# Antibody substitutions against a DUF4160 protein

The target is a bacterial DUF4160 domain-containing protein, possibly just one domain of it.

Target sequence: MPTIPDIPGPHRLFFYSFDCNEPKHVHVRRESMTCKFWIEPVTLGYNKGFKANELNRIRNLIFDNLDRIVEAWNEHCGE

Starting antibody Fv: VH: QITLKESGPTLVKPTQTLTLTCTFSGFSLSTLGIIVSWIRQPPGKALEWLALITSSDNKYNNPSLKSRLTVTKDTSKNQVVLTMTNMDPVDTATYYCARSVSRYGLSYWGQGTLVTVSS VL: DIQMTQSPSSLSTSVGDRVTITCRASQGVLGQVAWYQQKPGKAPKLLIYEASKLASGVASRFSGSGSGTDFTFTISSLQPEDVATYFCQQSNSPIWTFGQGTKLEIK

Computed backbone of the complex, before any changes:
Amino acid sequence: MPTIPDIPGPHRLFFYSFDCNEPKHVHVRRESMTCKFWIEPVTLGYNKGFKANELNRIRNLIFDNLDRIVEAWNEHCGE
Amino acid sequence: QITLKESGPTLVKPTQTLTLTCTFSGFSLSTLGIIVSWIRQPPGKALEWLALITSSDNKYNNPSLKSRLTVTKDTSKNQVVLTMTNMDPVDTATYYCARSVSRYGLSYWGQGTLVTVSS
Amino acid sequence: DIQMTQSPSSLSTSVGDRVTITCRASQGVLGQVAWYQQKPGKAPKLLIYEASKLASGVASRFSGSGSGTDFTFTISSLQPEDVATYFCQQSNSPIWTFGQGTKLEIK
């Protein structure tokens, strides 16, 4: 599960190795909480444990780092 | 300056296929985070979102019209094209294309084009 | 898809009054709500994005608030030029939906 480096704050952004034939997305984890966001458009796909205010902060984190996330996806998936 | 303009026929007959072109300037749809949408509005009625297309060629259509709608882009021509099959008089509306960027709403709209469907 | 139910469908009030329009989503939308103003014969104009953020160049008498499923659009002191139809719109799902609109008139 490659982690996207240099994202500020407590959230781990990562991909699963087998996700490359899905639309671009990112998984986000903090402690036992996890979620998934699609990238284009940025859209919540799955949530386990995050409250709405933290999901909004995660969404903003994704927007703020979108170029890095897409670059990491393309590198991971060979695009 | 960012502009969008709808073009295509203003009158179609029932069962015909409508093709509308959105021609834009001041941005490229190759730029990450840009989304172009089609929206329609029957005279005196609510806005209805039809479809969107992204820089990565992701496409989403209104499920109530899904089988009738196709959206494509030609980035080299700065164009997005909407095709809508099996037109009916209830599809009479003003058709808009509009742009959104990242977390912002639809901040740039074309002037709209009225399409009338009648025999 | 996510339904946006707007209330009231029409509203008639006086210049200087506070105007409140509400929009309820059929499920949570994480504050991904925009509000548009549309005058007759014109394209809609974006006023509010992300539930509460004022779009560039929009007068400060317009505001938005809300979270979860319940969202409110407010004009603090109605002006004659605010006569229009107002729409809410969600973008939390990739299938975007508009509310049915609120026609605002002056008494």
């Amino acid at each position: 599960m490659p982690t996207i480096p240099d994202i500020p704050g407590p959230h781990r952004l990562f991909f699963y190795s087998f996700d490359c034939n899905e639309p671009k997305h990112v998984h986000v984890r903090r402690e036992s909480m996890t979620c998934k966001f699609w990238i284009e458009p940025v859209t919540l796909g799955y949530n386990k444990g995050f409250k709405a205010n933290e999901l909004n902060r995660i969404r903003n984190l994704i927007f703020d780092n979108l170029d890095r996330i897409v670059e990491a996806w393309n590198e991971h998936c060979g695009e | 300056q960012i502009t969008l303009k709808e073009s295509g026929p203003t009158l179609v007959k029932p069962t015909q296929t409508l093709t509308l072109t959105c021609t834009f300037s001041g941005f490229s749809l190759s730029t990450l985070g840009i989304i172009v949408s089609w929206i329609r509005q029957p005279p005196g009625k609510a806005l209805e979102w039809l479809a969107l297309i992204t820089s990565s060629d992701n496409k989403y259509n209104n499920p109530s019209l899904k089988s009738r709608l196709t959206v494509t882009k030609d980035t080299s021509k700065n164009q997005v094209v909407l095709t809508m099959t099996n037109m009916d008089p209830v599809d009479t509306a003003t058709y808009y294309c509009a742009r959104s960027v990242s977390r912002y709403g639809l901040s740039y709209w074309g002037q709209g084009t009225l399409v009338t469907v009648s025999s | 898809d996510i339904q946006m139910t707007q209330s009231p469908s029409s509203l008639s009030t006086s210049v200087g009054d506070r105007v409140t329009i509400t929009c309820r989503a059929s499920q949570g939308v994480l504050g991904q709500v925009a509000w548009y103003q549309q005058k007759p014969g014109k394209a809609p104009k974006l006023l509010i994005y992300e539930a509460s953020k004022l779009a560039s160049g929009v007068a400060s008498r317009f505001s938005g608030s809300g979270s979860g499923t319940d969202f409110t659009f407010t004009i603090s002191s109605l002006q004659p030029e605010d006569v229009a139809t107002y729409f809410c719109q969600q973008s939390n799902s990739p299938i975007w939906t508009f509310g049915q609109g609120t026609k605002l008139e002056i008494k």

The target site combines a helical surface, including Leu55, Arg59, Phe63 and Asp64, with a loop bearing Glu40 and Pro41 and an adjoining strand. Numbering is sequential along each chain, and residues without a heavy-chain or light-chain label are the target's. Every structure, gain, loss and neutral effect here is computed rather than measured.

## Mutant 1

Heavy-chain Asn58 hydrogen-bonds to Glu40's backbone, while light-chain Leu30 rests against Leu44, Ala52 and Leu55. What does heavy-chain p.Asn58Arg / light-chain p.Leu30Thr do?

Result: Predicted binding is much weaker, and no reliable complex emerges. Lost hydrogen bonding or reduced hydrophobic contact could be responsible.

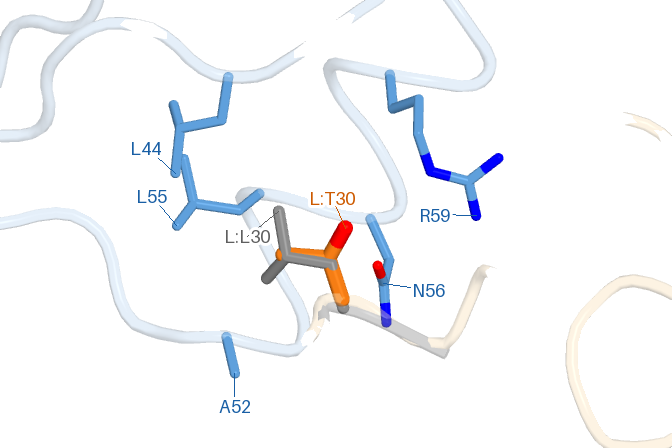
Light-chain p.Leu30Thr near Leu44, Ala52 and Leu55, with the old side chain gray, the new orange and target residues blue. The close-ups each come from a single predicted structure, whose polar contacts are dashed; the text goes by what most predictions agree on, which may be fewer bonds.

## Mutant 2

Heavy-chain Thr54 touches Glu40, and light-chain Gln32 lies against Arg59. How does heavy-chain p.Thr54Tyr / light-chain p.Gln32Trp fare?

Result: Computed binding goes down sharply. The antibody's placement is uncertain, but either large ring might crowd the interface.

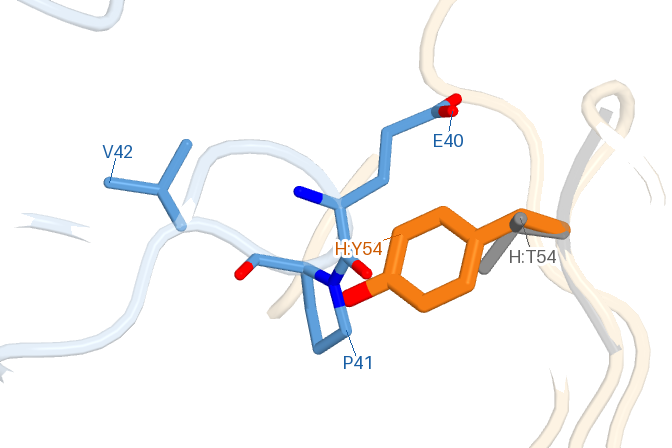
Heavy-chain p.Thr54Tyr beside Glu40 and Pro41.

## Mutant 3

Heavy-chain Leu32 contacts Leu66, Asp67 and Val70; heavy-chain Arg103 meets Phe63 and salt-bridges Asp64. What follows from heavy-chain p.Leu32Tyr / p.Arg103Ile?

Result: The pair is computed to be highly unfavorable, with no dependable structure. Isoleucine cannot form the salt bridge, and tyrosine may fit poorly.

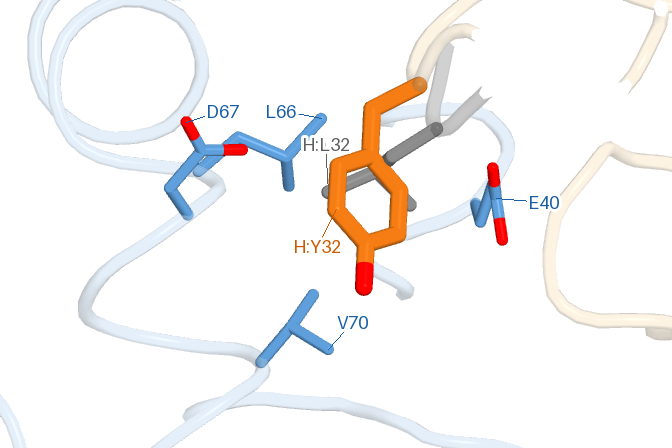
Heavy-chain p.Leu32Tyr near Leu66, Asp67 and Val70.

## Mutant 4

Heavy-chain Ser56 hydrogen-bonds to Glu40, and light-chain Leu30 covers Leu44, Ala52 and Leu55. What about heavy-chain p.Ser56Gly / light-chain p.Leu30Lys?

Result: Predicted binding is far weaker, leaving the contacts unresolved. Glycine removes a hydroxyl and lysine brings charge to a nonpolar patch, so either could hurt.

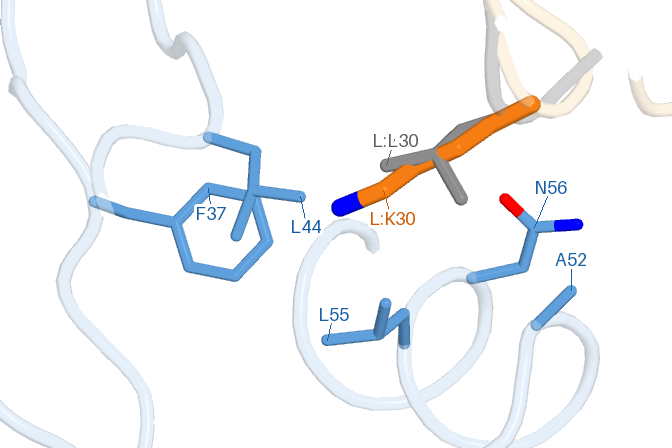
Light-chain p.Leu30Lys near Leu44, Ala52 and Leu55.

## Mutant 5

What happens when light-chain p.Leu30Met alone replaces the leucine touching Leu44, Ala52 and Leu55?

Result: Computed binding is essentially unchanged, so the starting design remains the current lead. Methionine contacts Leu55, Asn56 and Arg59, and its backbone hydrogen-bonds to Arg59. Its flexible, nonpolar side chain plausibly stands in for leucine.

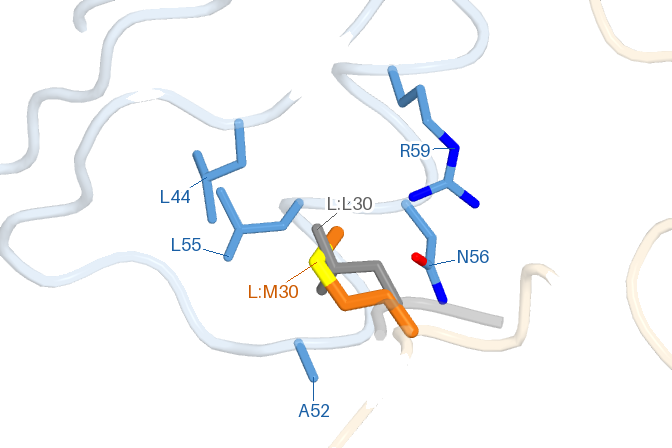
Light-chain p.Leu30Met near Leu55, Asn56 and Arg59.

## Mutant 6

Heavy-chain Ser56 hydrogen-bonds to Glu40 through both backbone and side chain; light-chain Glu50 salt-bridges Arg59. How does heavy-chain p.Ser56Tyr / light-chain p.Glu50Asp compare?

Result: Predicted binding is stronger, and this becomes the current lead. The CDR-H2 tyrosine keeps the backbone bond and lies against Lys24 and Glu40, while aspartate preserves the salt bridge. Heavy-chain Arg103 also gains a hydrogen bond to Asn60. The ring's broader surface may explain the gain, though the two substitutions are not separated here.

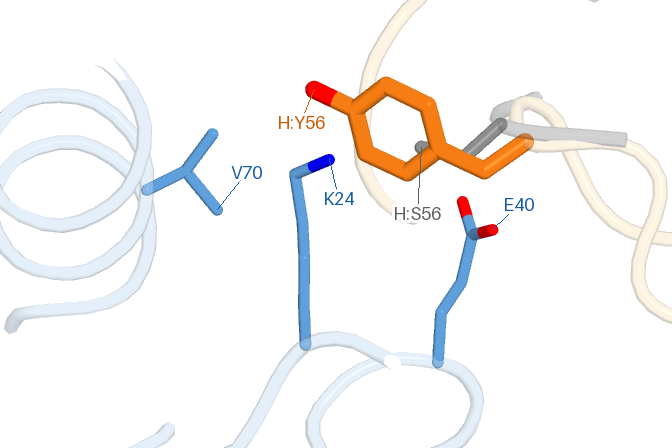
Heavy-chain p.Ser56Tyr with Lys24, Glu40 and Val70.

## Mutant 7

Heavy-chain Ser102 contacts Phe63, while light-chain Gly31 only grazes Asn56 and Arg59. What does heavy-chain p.Ser102Leu / light-chain p.Gly31Asp do?

Result: Computed binding goes up, and both substitutions join the current lead. Leucine, in CDR-H3, meets Phe63 and probably suits its nonpolar ring better than serine. Aspartate, in CDR-L1, salt-bridges Arg59 and makes a backbone hydrogen bond to Asn56. Either or both could contribute.

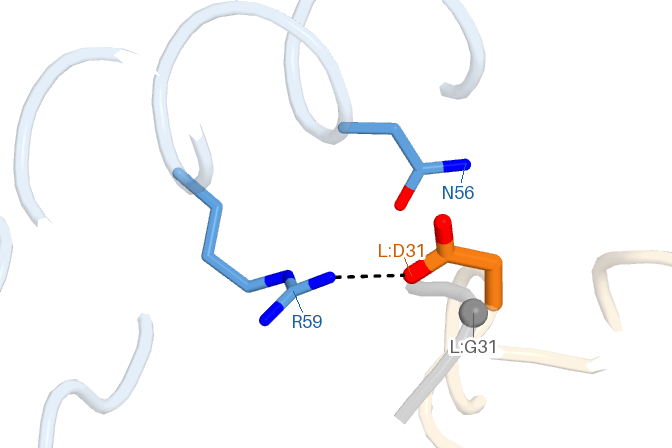
Light-chain p.Gly31Asp with Asn56 and Arg59.

## Mutant 8

Light-chain Asp50 forms a salt bridge with Arg59. What is the effect of light-chain p.Asp50Tyr?

Result: It is computed to be strongly unfavorable, and the complex cannot be modelled reliably. Lost negative charge, added bulk or both are likely causes.

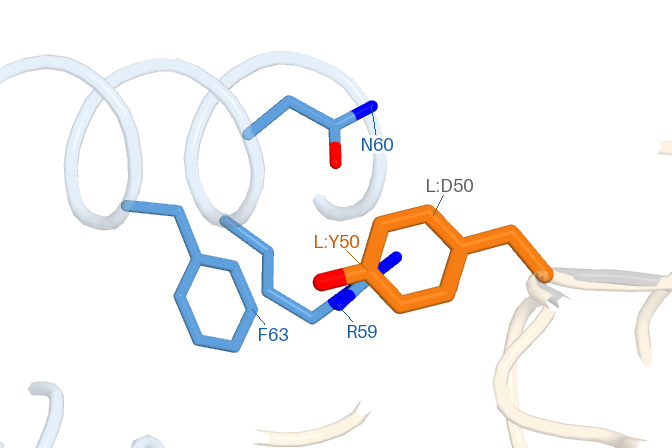
Light-chain p.Asp50Tyr near Arg59, Asn60 and Phe63.

## Mutant 9

Heavy-chain Ile34 has no consistent target contact; light-chain Leu30 touches Ala52 and Leu55. How does heavy-chain p.Ile34Ala / light-chain p.Leu30Ser fare?

Result: Computed binding goes down steeply, with no clear docking arrangement. Serine may forfeit hydrophobic contact, while alanine could loosen the support beneath CDR-H1.

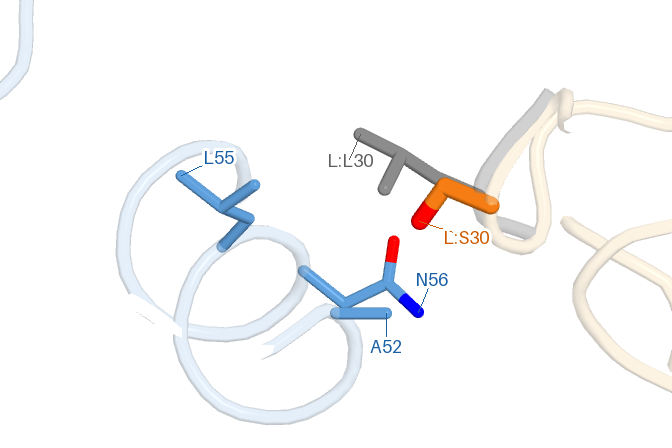
Light-chain p.Leu30Ser near Ala52 and Leu55.

## Mutant 10

Light-chain Leu30 meets Ala52 and Leu55, and light-chain Asp50 pairs with Arg59. What about light-chain p.Leu30Ile / p.Asp50Arg?

Result: Predicted binding is much weaker, and the geometry is uncertain. The new arginine probably repels Arg59, so isoleucine's own effect cannot be judged.

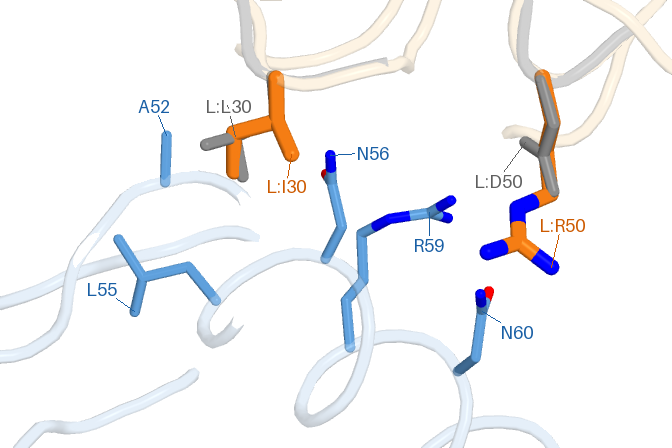
Light-chain p.Leu30Ile / p.Asp50Arg near Ala52, Leu55 and Arg59.

## Mutant 11

Heavy-chain Asn58 hydrogen-bonds to Glu40; heavy-chain Arg103 engages Asn60, Phe63 and Asp64. What follows from heavy-chain p.Asn58Lys / p.Arg103Tyr?

Result: The pair is computed to be very unfavorable and yields no trustworthy complex. Tyrosine lacks the charge to pair with Asp64, and lysine may be too long to reproduce asparagine's bonds.

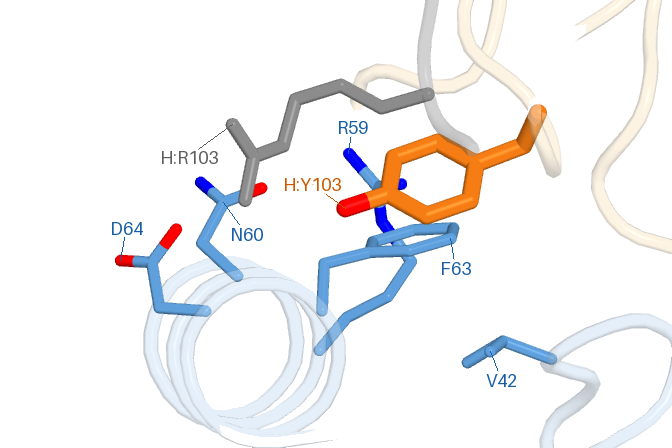
Heavy-chain p.Arg103Tyr near Asn60, Phe63 and Asp64.

## Mutant 12

Light-chain Asp50 salt-bridges Arg59. What happens when light-chain p.Asp50Glu returns this CDR-L2 position to its starting residue?

Result: Predicted binding is far stronger, making this the current lead. Yet glutamate only brushes Asn60, without the salt bridge. Elsewhere, heavy-chain Leu32 gains contact with Glu40 and heavy-chain Arg103 with Asn60, while light-chain Gln32 loses a hydrogen bond to Arg59. These shifts do not readily explain so large a gain.

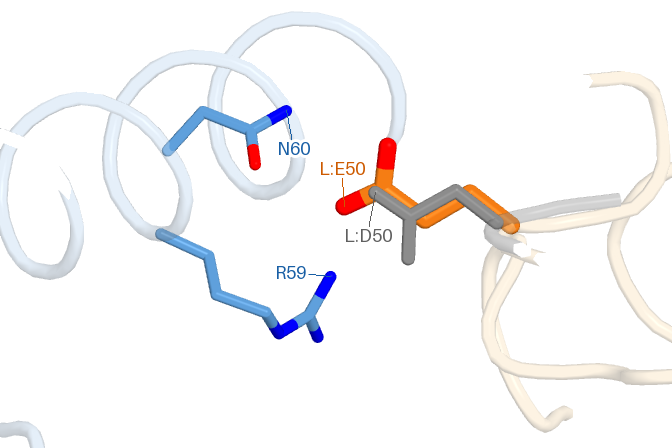
Light-chain p.Asp50Glu with Arg59 and Asn60.

## Mutant 13

Heavy-chain Leu102 rests on Phe63, whereas heavy-chain Tyr104 makes no lasting target contact. How does heavy-chain p.Leu102Ser / p.Tyr104Pro compare?

Result: Computed binding goes down markedly. Both new residues touch Phe63, but heavy-chain Arg103 loses its packing against Asn60 and its bond to that residue's backbone. Serine offers less nonpolar surface, and proline may reshape CDR-H3.

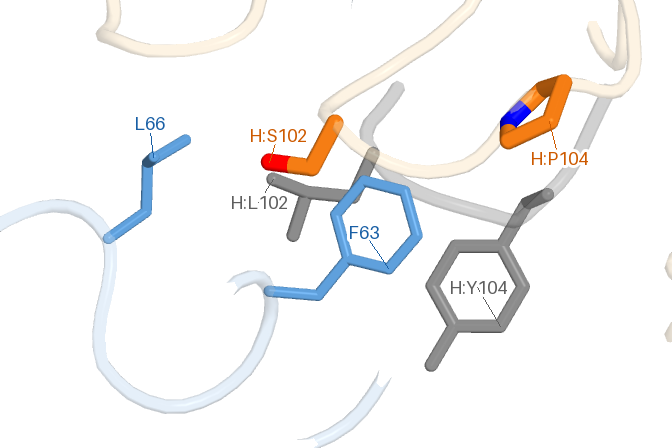
Heavy-chain p.Leu102Ser / p.Tyr104Pro with Phe63 and Leu66.

## Mutant 14

Heavy-chain Asn58 hydrogen-bonds to Glu40's backbone; light-chain Asp31 touches Asn56 and salt-bridges Arg59. What does heavy-chain p.Asn58Thr / light-chain p.Asp31Leu do?

Result: Predicted binding is far weaker. Threonine scarcely reaches Glu40, and leucine retains only the Asn56 contact. Losing either polar interaction could account for the drop.

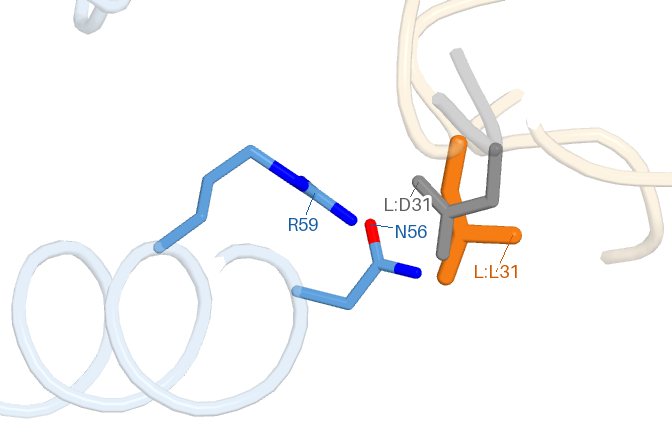
Light-chain p.Asp31Leu with Asn56 and Arg59.

## Mutant 15

Heavy-chain Arg103 engages Asn60, Phe63 and Asp64, while light-chain Leu30 covers Ala52 and Leu55. What about heavy-chain p.Arg103Tyr / light-chain p.Leu30His?

Result: This is computed to be highly unfavorable, with no settled placement. The Asp64 salt bridge is again impossible, and polar histidine may suit leucine's patch poorly.

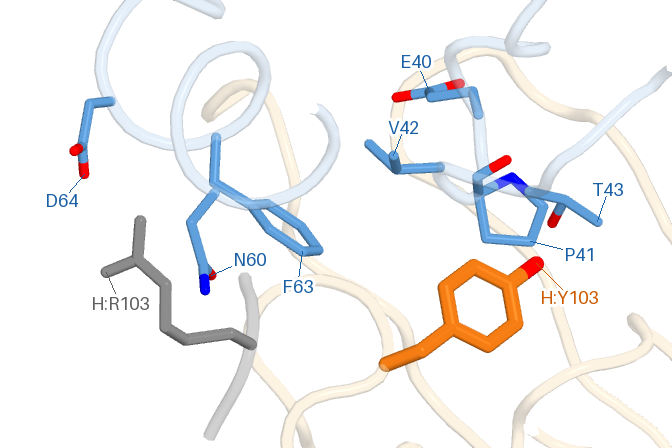
Heavy-chain p.Arg103Tyr beside Asn60, Phe63 and Asp64.

## Mutant 16

Heavy-chain Thr54 hydrogen-bonds to Glu40, and light-chain Leu30 contacts Ala52 and Leu55. How does heavy-chain p.Thr54His / light-chain p.Leu30Thr fare?

Result: Computed binding goes down sharply, and new contacts cannot be assigned. Histidine might crowd Glu40, while threonine may cover the nonpolar patch less well.

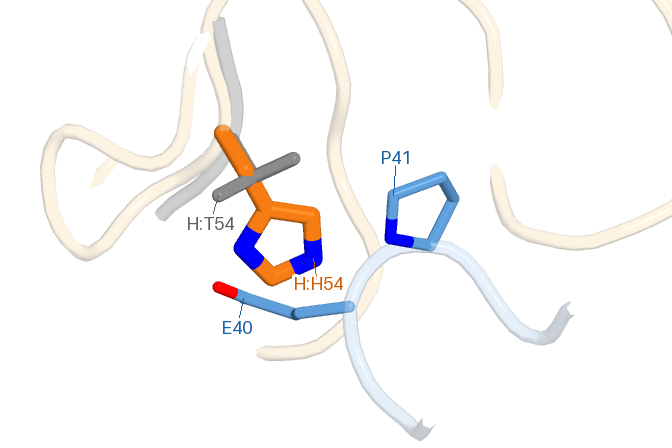
Heavy-chain p.Thr54His beside Glu40 and Pro41.

## What the predictions favor

Mutant 12 is the best overall, with far stronger predicted binding than the start. It carries heavy-chain p.Ser56Tyr / p.Ser102Leu and light-chain p.Gly31Asp.

Final sequence: VH: QITLKESGPTLVKPTQTLTLTCTFSGFSLSTLGIIVSWIRQPPGKALEWLALITSYDNKYNNPSLKSRLTVTKDTSKNQVVLTMTNMDPVDTATYYCARSVLRYGLSYWGQGTLVTVSS VL: DIQMTQSPSSLSTSVGDRVTITCRASQGVLDQVAWYQQKPGKAPKLLIYEASKLASGVASRFSGSGSGTDFTFTISSLQPEDVATYFCQQSNSPIWTFGQGTKLEIK

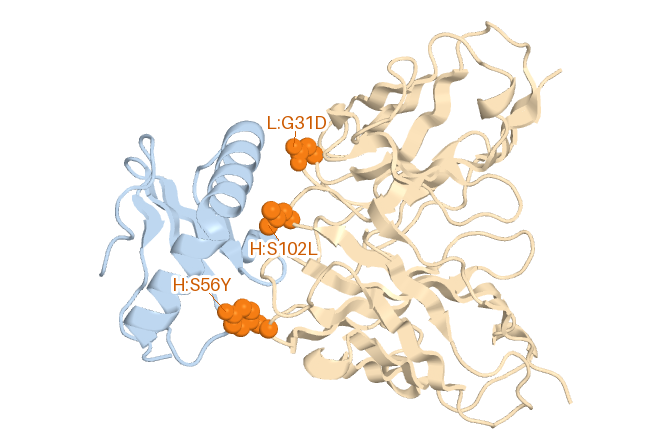
The whole final complex, target pale blue and antibody pale orange, with side chains that differ from the start as orange spheres.

Around Glu40, the predictions favor compact hydrogen-bonding residues (heavy-chain Thr54, heavy-chain Ser55 and heavy-chain Asn58), with aromatic heavy-chain Tyr56 reaching Lys24. On the helical surface, they favor aliphatic side chains: heavy-chain Leu32 against Leu66 and Val70, heavy-chain Leu102 against Phe63, and leucine or methionine at light-chain position 30 against Leu55. They also favor complementary charges, with heavy-chain Arg103 facing Asp64 and light-chain Asp31 facing Arg59. In that setting, glutamate is preferred to aspartate at light-chain position 50.

The predictions argue against tyrosine or arginine at light-chain position 50, polar residues at light-chain position 30, rings at heavy-chain position 54, and replacing heavy-chain Asn58 or heavy-chain Arg103. Most of these lessons come from paired substitutions, so individual contributions remain inferences.